# Reading an antibody interface with RecA, swap by swap

The target was recombinase RecA from Capnocytophaga, possibly a single domain of it.

Target sequence: MSFTTQQRKELTALKGIGDVFVTRLEQMGLDSVDKLAEASVDFILSAGAAITKSTCYKNSPQARKAAEEAIYWATEKLKKENVT

Starting antibody Fv, numbered sequentially along each chain: VH: QVQLVESGGGVVRPGRSLRLSCAASGFTFSDHSMNWVRQAPGKGLEWVAYIFYSGSFIYYRDSVKGRFTISRDDSKNTLYLQMNSLRTEDTAVYYCARDEPVGDSRGQFTYVMDVWGLGTTVTVSS VL: DIVMTQSPLSLSVTPGEPASISCRSSQSLLFVRGLIFLDWYLQKPGHSPQLLIYLASNRFSGVPDRFSGSGSGTEYTLKISRVEAEDVGVYYCMQDRRYPITFGQGTKLEIK

Modelled complex:
């Protein structure tokens, strides 16, 4: 499963999130709103470090912020879906 | 330092329009989701509308859907509320409020309305 | 919509005594990862609202430790261990678990 075209568009509009980051989320198995909302920042950073083969990624403030913004997006998306 | 200032309120007859503005200063406006919250005279707080910081999510309370439009201009650090087809029930003080991330010692986090403006008064009467 | 019901709607407290305000939601405010989307606000006379408590029990920055929040599911409580004159105003609970965001009716706290 992967994010829809509309979901991918919304995610890449977030500060610090580009197509590469969204592809990483999918590669680590966080390929739906529900799964992303349930994720921890530490999991995203650890899995991202493994995918990029870079220990620097794990300590990146930019990567941490991007992970937080992605989880925020997913949380707000679920709130909207539950209202309808 | 961090400040929100609403303007554009006034007295109008039912069916007319007003545009409210919320001027932001002392922080990076483009990083923050924003809310409009209103309070009728002698009444409690009532959420009106929300806009996500990227602009991709916009939510309204049902009673204003189709009549009110929330928008933002990040280049002017300004939030707007266009209010069309105003009704007497829309009479209130209108506040803008920013969302700010807050966390706890366990690394959990949420967004809260931490800074509110002083409000601008809208009176809709015949 | 999630209905937020506060009680009491008004209370009068002697300075130095405790106060307790209840808030009930018509639906659970529990979200994934154990988050509880319940906040408490104070509106002092003539002022805009200010945040006191977020995620049911966390004090916002600068809020005195005499304020505490608790609760889970559909029932929540704000406590003030020793009321001071500056605590006068209207207290609101608020949920943002689901849109539309909703507030309780407010509880007016006065000093005897």

All structures and binding outcomes here are computational predictions, and none has been measured.

## The contacts around target Y72 and E76

Trial 1 made the heavy-chain swap Y50N in CDR-H2, where the tyrosine had hydrogen-bonded to target Y72. Predicted affinity was lower than for the starting design, which remained the reference, the best design so far. The variant could not be placed reliably on the target. Asparagine can also form hydrogen bonds, but it may have been too short to reach the same partner.

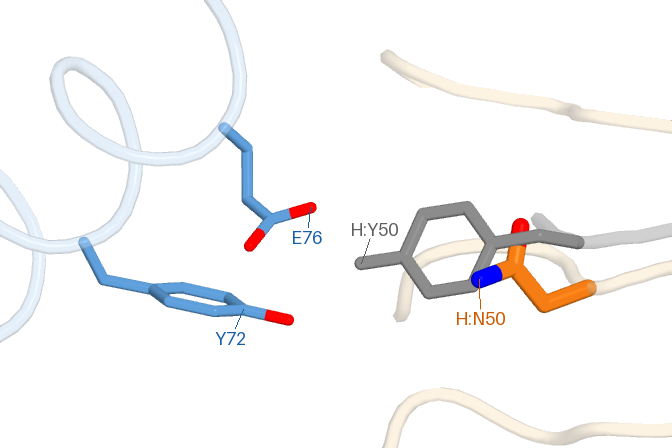
Heavy-chain Y50N, with the old side chain in gray, the new one in orange, and target Y72 and E76 in blue. Each close-up shows one of several predicted models, with close polar atoms joined by dashes; the text goes by what most predictions agree on, which may be fewer bonds.

Trial 2 combined heavy-chain S33Y in CDR-H1 with F109W in CDR-H3. The serine had hydrogen-bonded to target Y72, while the phenylalanine lay against target V41, E68 and I71. The predicted effect was strongly negative. No dependable binding arrangement emerged. Both swaps added bulk, so crowding is plausible, although neither can be blamed individually.

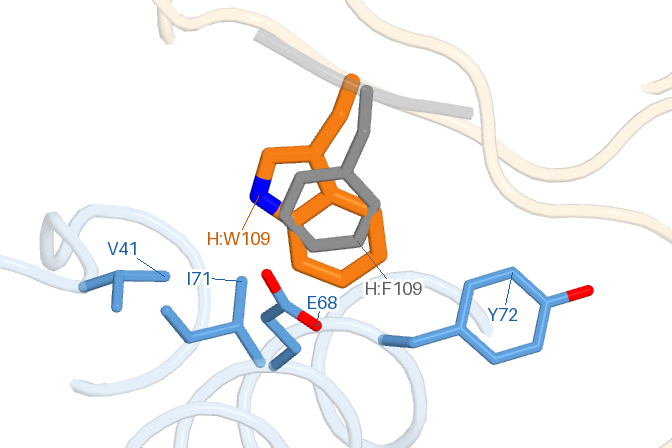
Heavy-chain F109W beside target V41, E68, I71 and Y72.

In trial 3, heavy-chain Y59E replaced a CDR-H2 tyrosine that hydrogen-bonded to the backbone of target E76 and rested against target K80. Predicted affinity was about the same, and the reference stayed. Glutamate kept the K80 contact but lost the hydrogen bond, suggesting that this bond was dispensable.

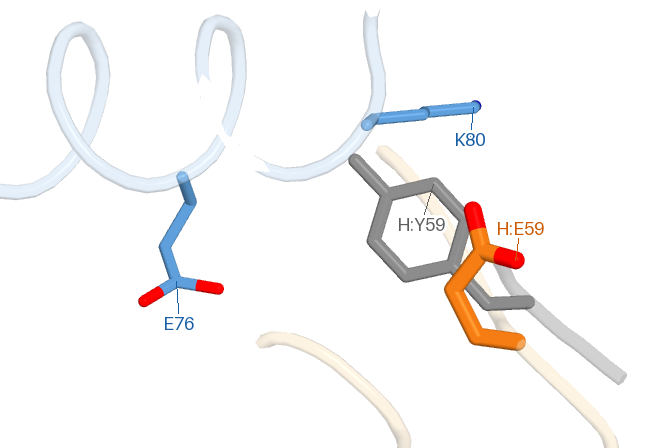
Heavy-chain Y59E with target E76 and K80.

## CDR-L1 and the aromatic face of CDR-H2

Trial 4 introduced light-chain R33Y in CDR-L1. The arginine had hydrogen-bonded to the backbone of target A37 and leaned on target E38. The swap was predicted to diminish binding sharply. The modelled complex was too uncertain to reveal new contacts, but a rigid ring may have fitted poorly where a flexible side chain had approached the target backbone.

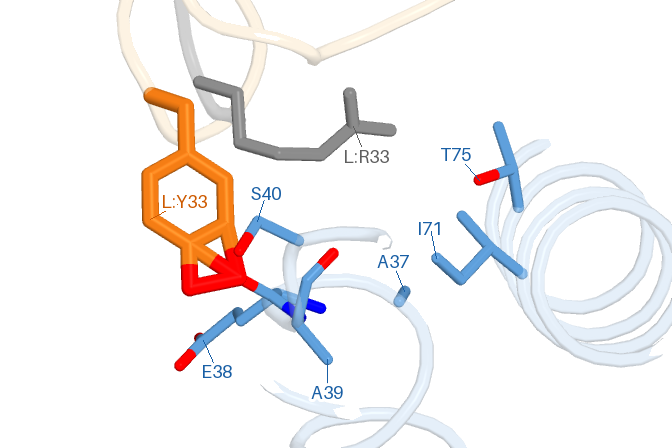
Light-chain R33Y near target A37, E38, I71 and T75.

Trial 5 paired heavy-chain F52Y in CDR-H2 with light-chain R97N in CDR-L3. The phenylalanine had nestled among target L14, Y72, W73 and E76, whereas the arginine only grazed target K79 and N82. The predicted effect was neutral, and neither swap was kept. The new tyrosine retained L14 and Y72, and the asparagine brushed K79. Keeping an aromatic ring probably preserved the most useful packing.

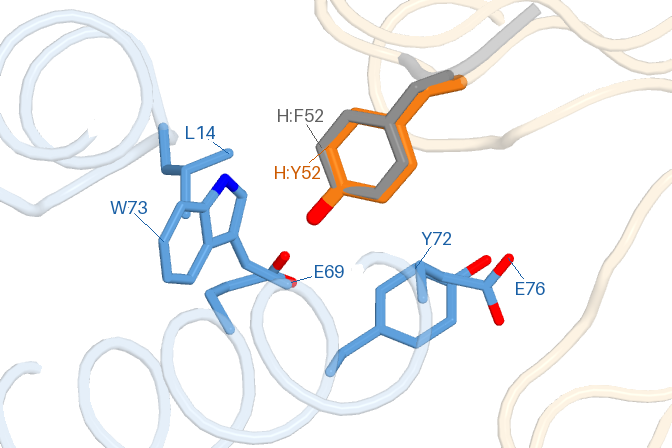
Heavy-chain F52Y among target L14, Y72, W73 and E76.

Light-chain F31Q and R33H came together in trial 6. In CDR-L1, F31 had covered target T75 and L78, and R33 had engaged target A37 and E38. Predicted affinity was much lower. With no trustworthy structure, the cause remained open: glutamine may have sacrificed hydrophobic packing, histidine may have fitted badly, or both.

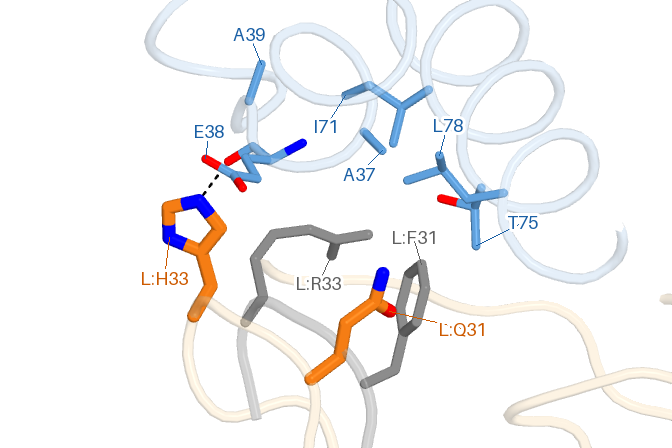
Light-chain F31Q and R33H with target A37, E38, T75 and L78.

## The loops facing target E68, E38 and L14

Trial 7 tested heavy-chain F109I, at the CDR-H3 position touching target V41, E68 and I71. The swap was predicted to boost binding, and this design became the reference. Isoleucine itself only skimmed E68, but light-chain Y99 gained a backbone-to-backbone hydrogen bond with target K79. A smaller side chain may have let the rest of the antibody settle more favorably.

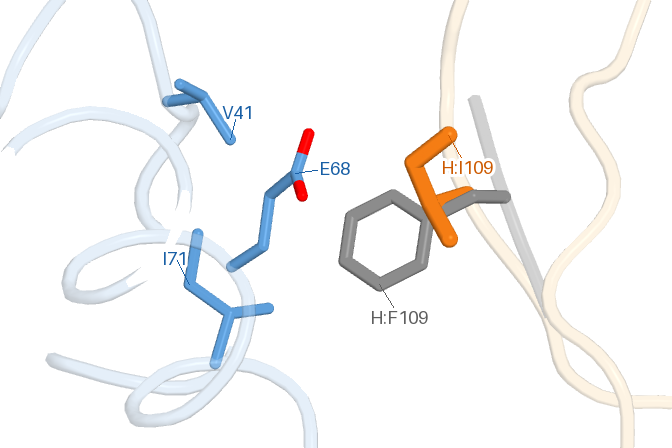
Heavy-chain F109I beside target V41, E68 and I71.

Trial 8 made the neighboring light-chain swaps V32H and R33N. Both old residues had pressed against target E38, and the arginine also bonded to the backbone of target A37. The predicted effect was negative, so the pair was dropped. Histidine made only glancing contact with E38, while asparagine stayed against it but lost the backbone bond. The loop may have fitted less snugly, though this trial could not separate the swaps.

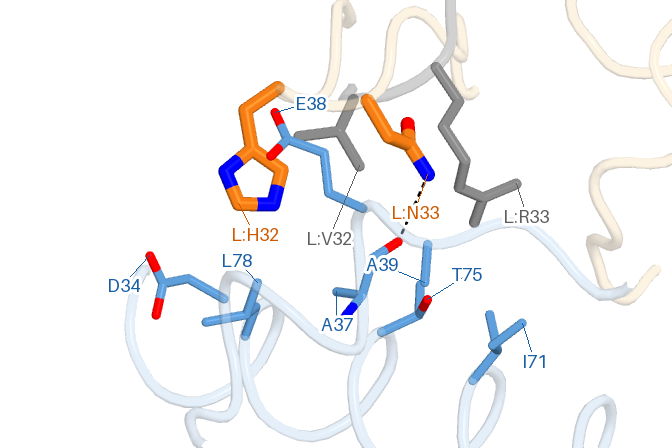
Light-chain V32H and R33N near target D34, A37, E38 and A39.

Trial 9 joined heavy-chain S54T in CDR-H2 with G103Y in CDR-H3. The serine had scarcely reached target A13 and L14, and the glycine had no consistent partner on the target. Predicted affinity was far higher, and both swaps entered the reference.

Threonine now sat against A13 and L14, a nonpolar patch suited to its extra methyl group. Tyrosine lay against target E68 and hydrogen-bonded to it, and heavy-chain I109 also closed onto E68. Both swaps plausibly filled unused space, but their shares of the gain are unknown.

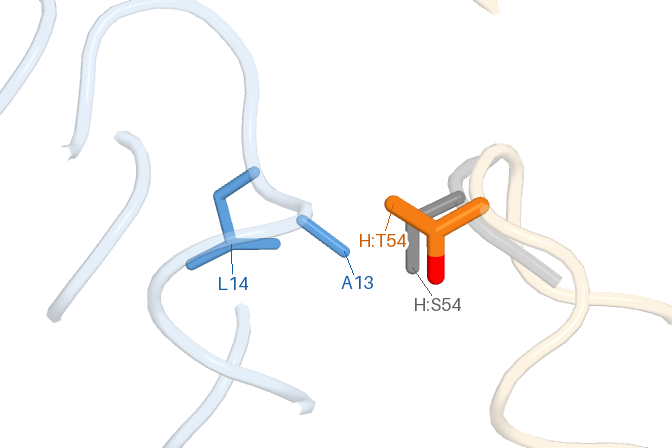
Heavy-chain S54T with target A13 and L14.

Trial 10 applied light-chain R33N alone. In this reference, the arginine contacted target E38 and hydrogen-bonded to target T75 and the A37 backbone. Predicted affinity was essentially unchanged, and arginine was retained. Asparagine barely reached A37, but light-chain F31 gained contact there and heavy-chain Y50 bonded to target E76, perhaps compensating. This cast suspicion on V32H in trial 8, although the reference had since changed.

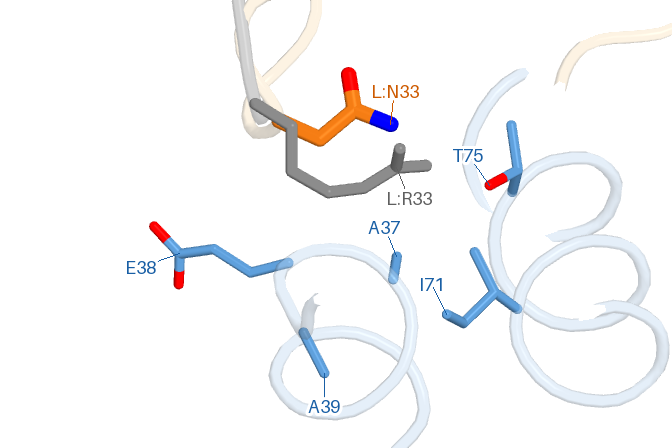
Light-chain R33N beside target A37, E38, I71 and T75.

## CDR-L3 and the target's C-terminal end

Trial 11 combined heavy-chain T110A in CDR-H3 with light-chain R98Q in CDR-L3. The threonine had no stable target contact, and the arginine only brushed target K79. The predicted effect was positive, and both swaps were carried forward. Alanine likewise lacked a steady partner, while glutamine lightly touched target K79, N82, V83 and T84. Elsewhere, light-chain F31 traded target T75 for K79. Removing a positive charge near that lysine may have helped, as might a shift in CDR-H3, but the contacts did not settle it.

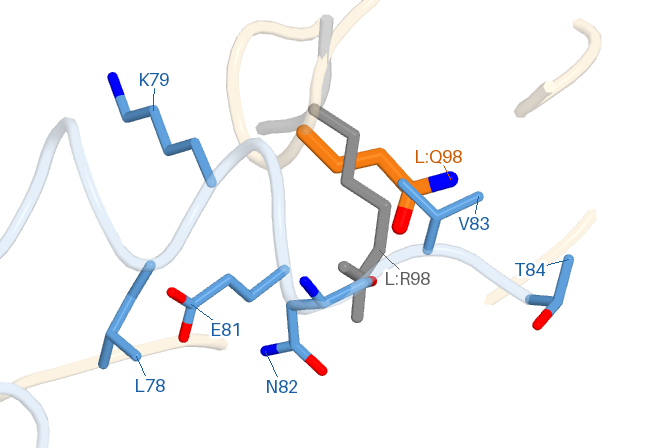
Light-chain R98Q with target K79, N82, V83 and T84.

In trial 12, heavy-chain Y59W accompanied light-chain Y99R. Y59 had contacted target K80 and the E76 backbone. Y99, in CDR-L3, had hydrogen-bonded to target E76 and held target K79 through packing and a backbone bond. Predicted affinity hardly moved, leaving the reference in place. Both new side chains lay against K79, and arginine formed a salt bridge with E76. That attraction may have been offset by repulsion from K79 and loss of the backbone bond.

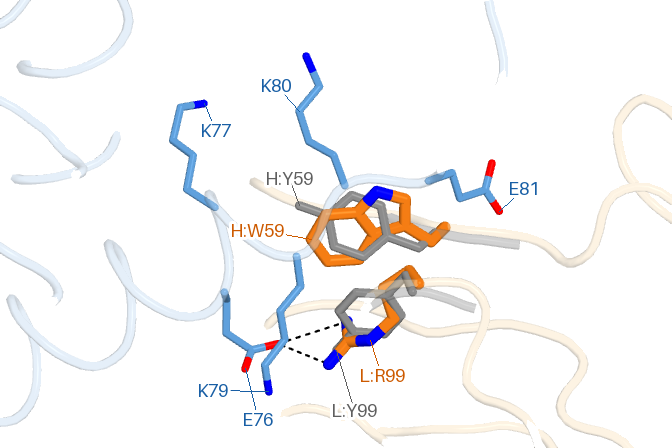
Light-chain Y99R and heavy-chain Y59W near target E76, K79 and K80.

## Around target Y72 and the light-chain loops

Trial 13 made the heavy-chain swap Y111F, removing the hydroxyl from a CDR-H3 ring that rested on target Y72. This was predicted to diminish binding greatly. Phenylalanine still met Y72, while light-chain R33 lost its backbone bond to target E38 and its contact with target I71. The local contacts did not explain so large a loss, though the hydroxyl may have helped organize the binding loops.

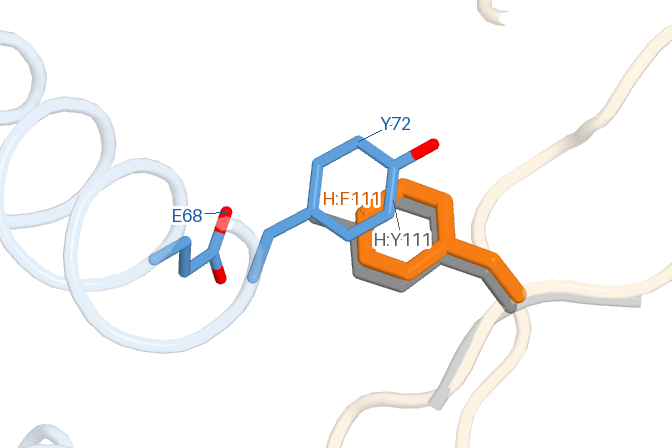
Heavy-chain Y111F beside target E68 and Y72.

Trial 14 paired heavy-chain Y50I with light-chain R97W. The tyrosine had bonded to target Y72 and touched target E76, and the arginine had grazed target K79 and N82. Predicted affinity was far lower. Tryptophan settled against N82, but isoleucine made no lasting target contact, and heavy-chain Y53, T54 and S56 also lost interactions. Together with trial 1, this suggested that Y50 helped anchor CDR-H2, although the tryptophan may have shared the blame.

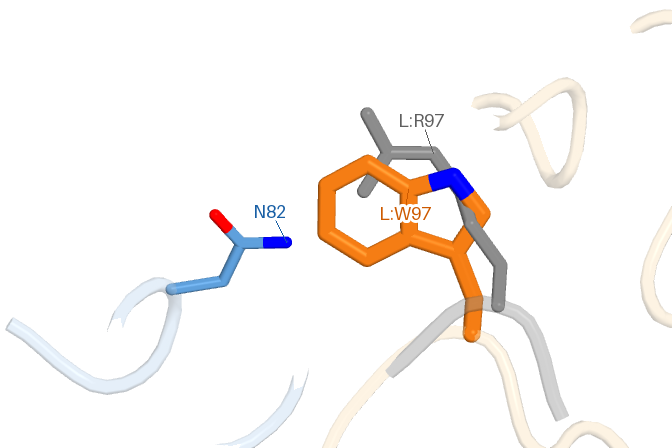
Light-chain R97W next to target N82.

Heavy-chain Y111M and light-chain R97D made up trial 15, replacing the ring on target Y72 and the arginine near target K79 and N82. The predicted effect was negative. Methionine kept contact with Y72 and aspartate skimmed K79, but heavy-chain Y59 and light-chain Y99 lost their bonds to the target backbone. Light-chain D96 also came close to the like-charged target E76. Either swap could have contributed, but touching Y72 again seemed insufficient.

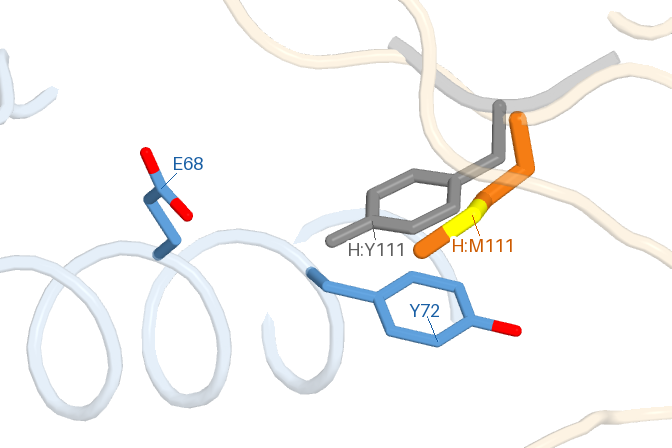
Heavy-chain Y111M with target E68 and Y72.

Trial 16 combined heavy-chain D99Y in CDR-H3 with light-chain R33M. The aspartate had lightly touched target Y72. The arginine had hydrogen-bonded to target A37, E38 and T75 while lying along E38, A39 and I71. The pair was predicted to diminish binding substantially. Tyrosine still only grazed Y72, and methionine kept just the E38 packing. Lost polar contacts or added bulk in CDR-H3 could each account for the drop.

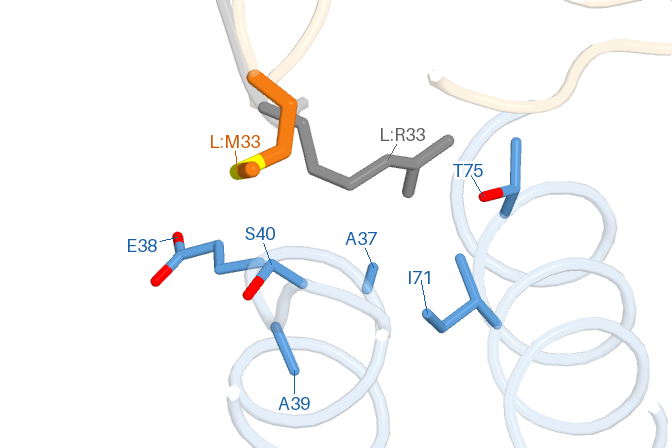
Light-chain R33M among target A37, E38, A39, I71 and T75.

## The edges of CDR-H2

Trial 17 tested heavy-chain Y59D, where tyrosine touched target K80 and bonded to the backbone of target E76. The predicted effect was negligible, and the swap was not kept. Aspartate gave up the hydrogen bond and formed a salt bridge with K80. Exposed salt bridges often add little because water competes for both charges, which may explain the even trade.

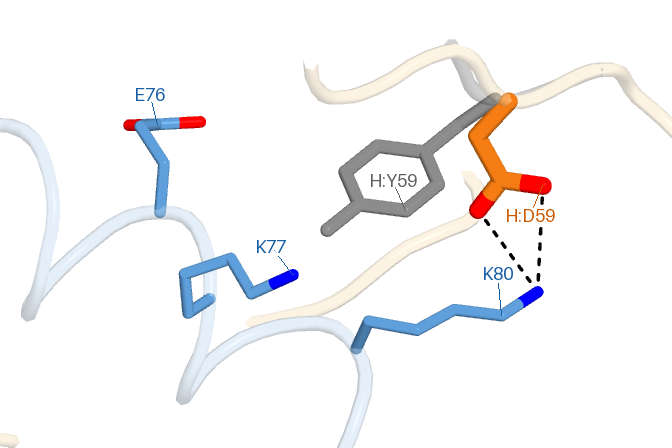
Heavy-chain Y59D near target E76, K77 and K80.

In trial 18, heavy-chain S56N replaced a serine resting against target E10. Predicted affinity was much lower, so the reference stood. Asparagine still touched E10, while distant backbone bonds disappeared between light-chain R33 and target E38 and between light-chain Y99 and target K79. The larger residue may have shifted the antibody, but its own contacts offered no clear explanation.

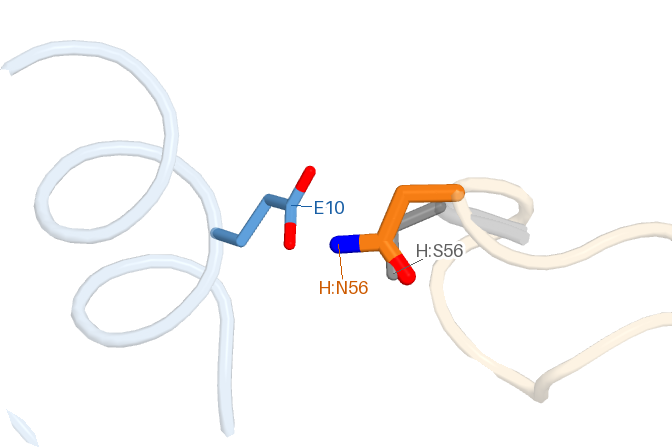
Heavy-chain S56N beside target E10.

## The whole interface

The best design overall came from trial 11. It carried heavy-chain S54T, G103Y, F109I and T110A with light-chain R98Q, and its predicted affinity was far higher than the starting design's, with a confidently modelled interface.

Final sequence: VH: QVQLVESGGGVVRPGRSLRLSCAASGFTFSDHSMNWVRQAPGKGLEWVAYIFYTGSFIYYRDSVKGRFTISRDDSKNTLYLQMNSLRTEDTAVYYCARDEPVYDSRGQIAYVMDVWGLGTTVTVSS VL: DIVMTQSPLSLSVTPGEPASISCRSSQSLLFVRGLIFLDWYLQKPGHSPQLLIYLASNRFSGVPDRFSGSGSGTEYTLKISRVEAEDVGVYYCMQDRQYPITFGQGTKLEIK

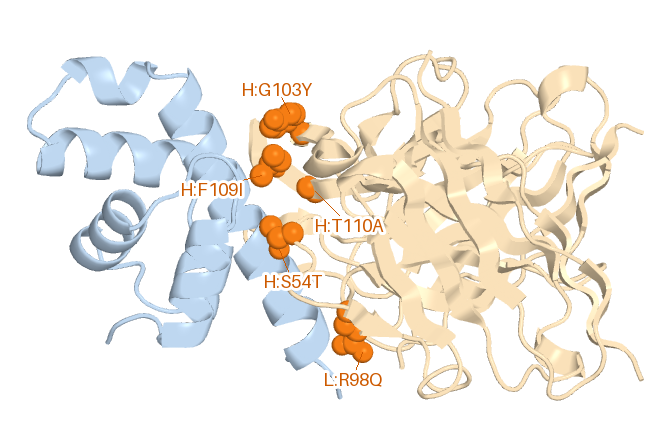
The final complex, with the target in pale blue, the antibody in pale orange, and side chains that differ from the start as orange spheres.

The predictions favor an aromatic cluster around target Y72, built from heavy-chain Y50, F52, Y53 and Y111, with a hydrogen bond from the small heavy-chain S33. Tyrosine was preferred at positions 50 and 111, while either phenylalanine or tyrosine appeared acceptable at 52. Near target E68, isoleucine was favored over phenylalanine at heavy-chain 109. Heavy-chain Y103 and T54 were favored as a pair, offering a hydrogen-bonding ring to E68 and compact packing to target A13 and L14.

On the light chain, the modelled interface held target K79 with the acidic D96 and the aromatic F31, F37 and Y99. Light-chain R33 reached target A37, E38 and T75, although asparagine could stand in for it. Light-chain Q98 was favored together with heavy-chain A110. Heavy-chain 59, facing target K80, was permissive, accepting acidic residues without predicted gain.

The predictions argue against shortening heavy-chain Y50, removing the hydroxyl of heavy-chain Y111, putting asparagine at heavy-chain 56, or placing tyrosine at light-chain 33. Enlarging heavy-chain 33 and 109 together was also disfavored. Overall, they favor preserving the tyrosines around target Y72 and refining the fit at the edges of that cluster.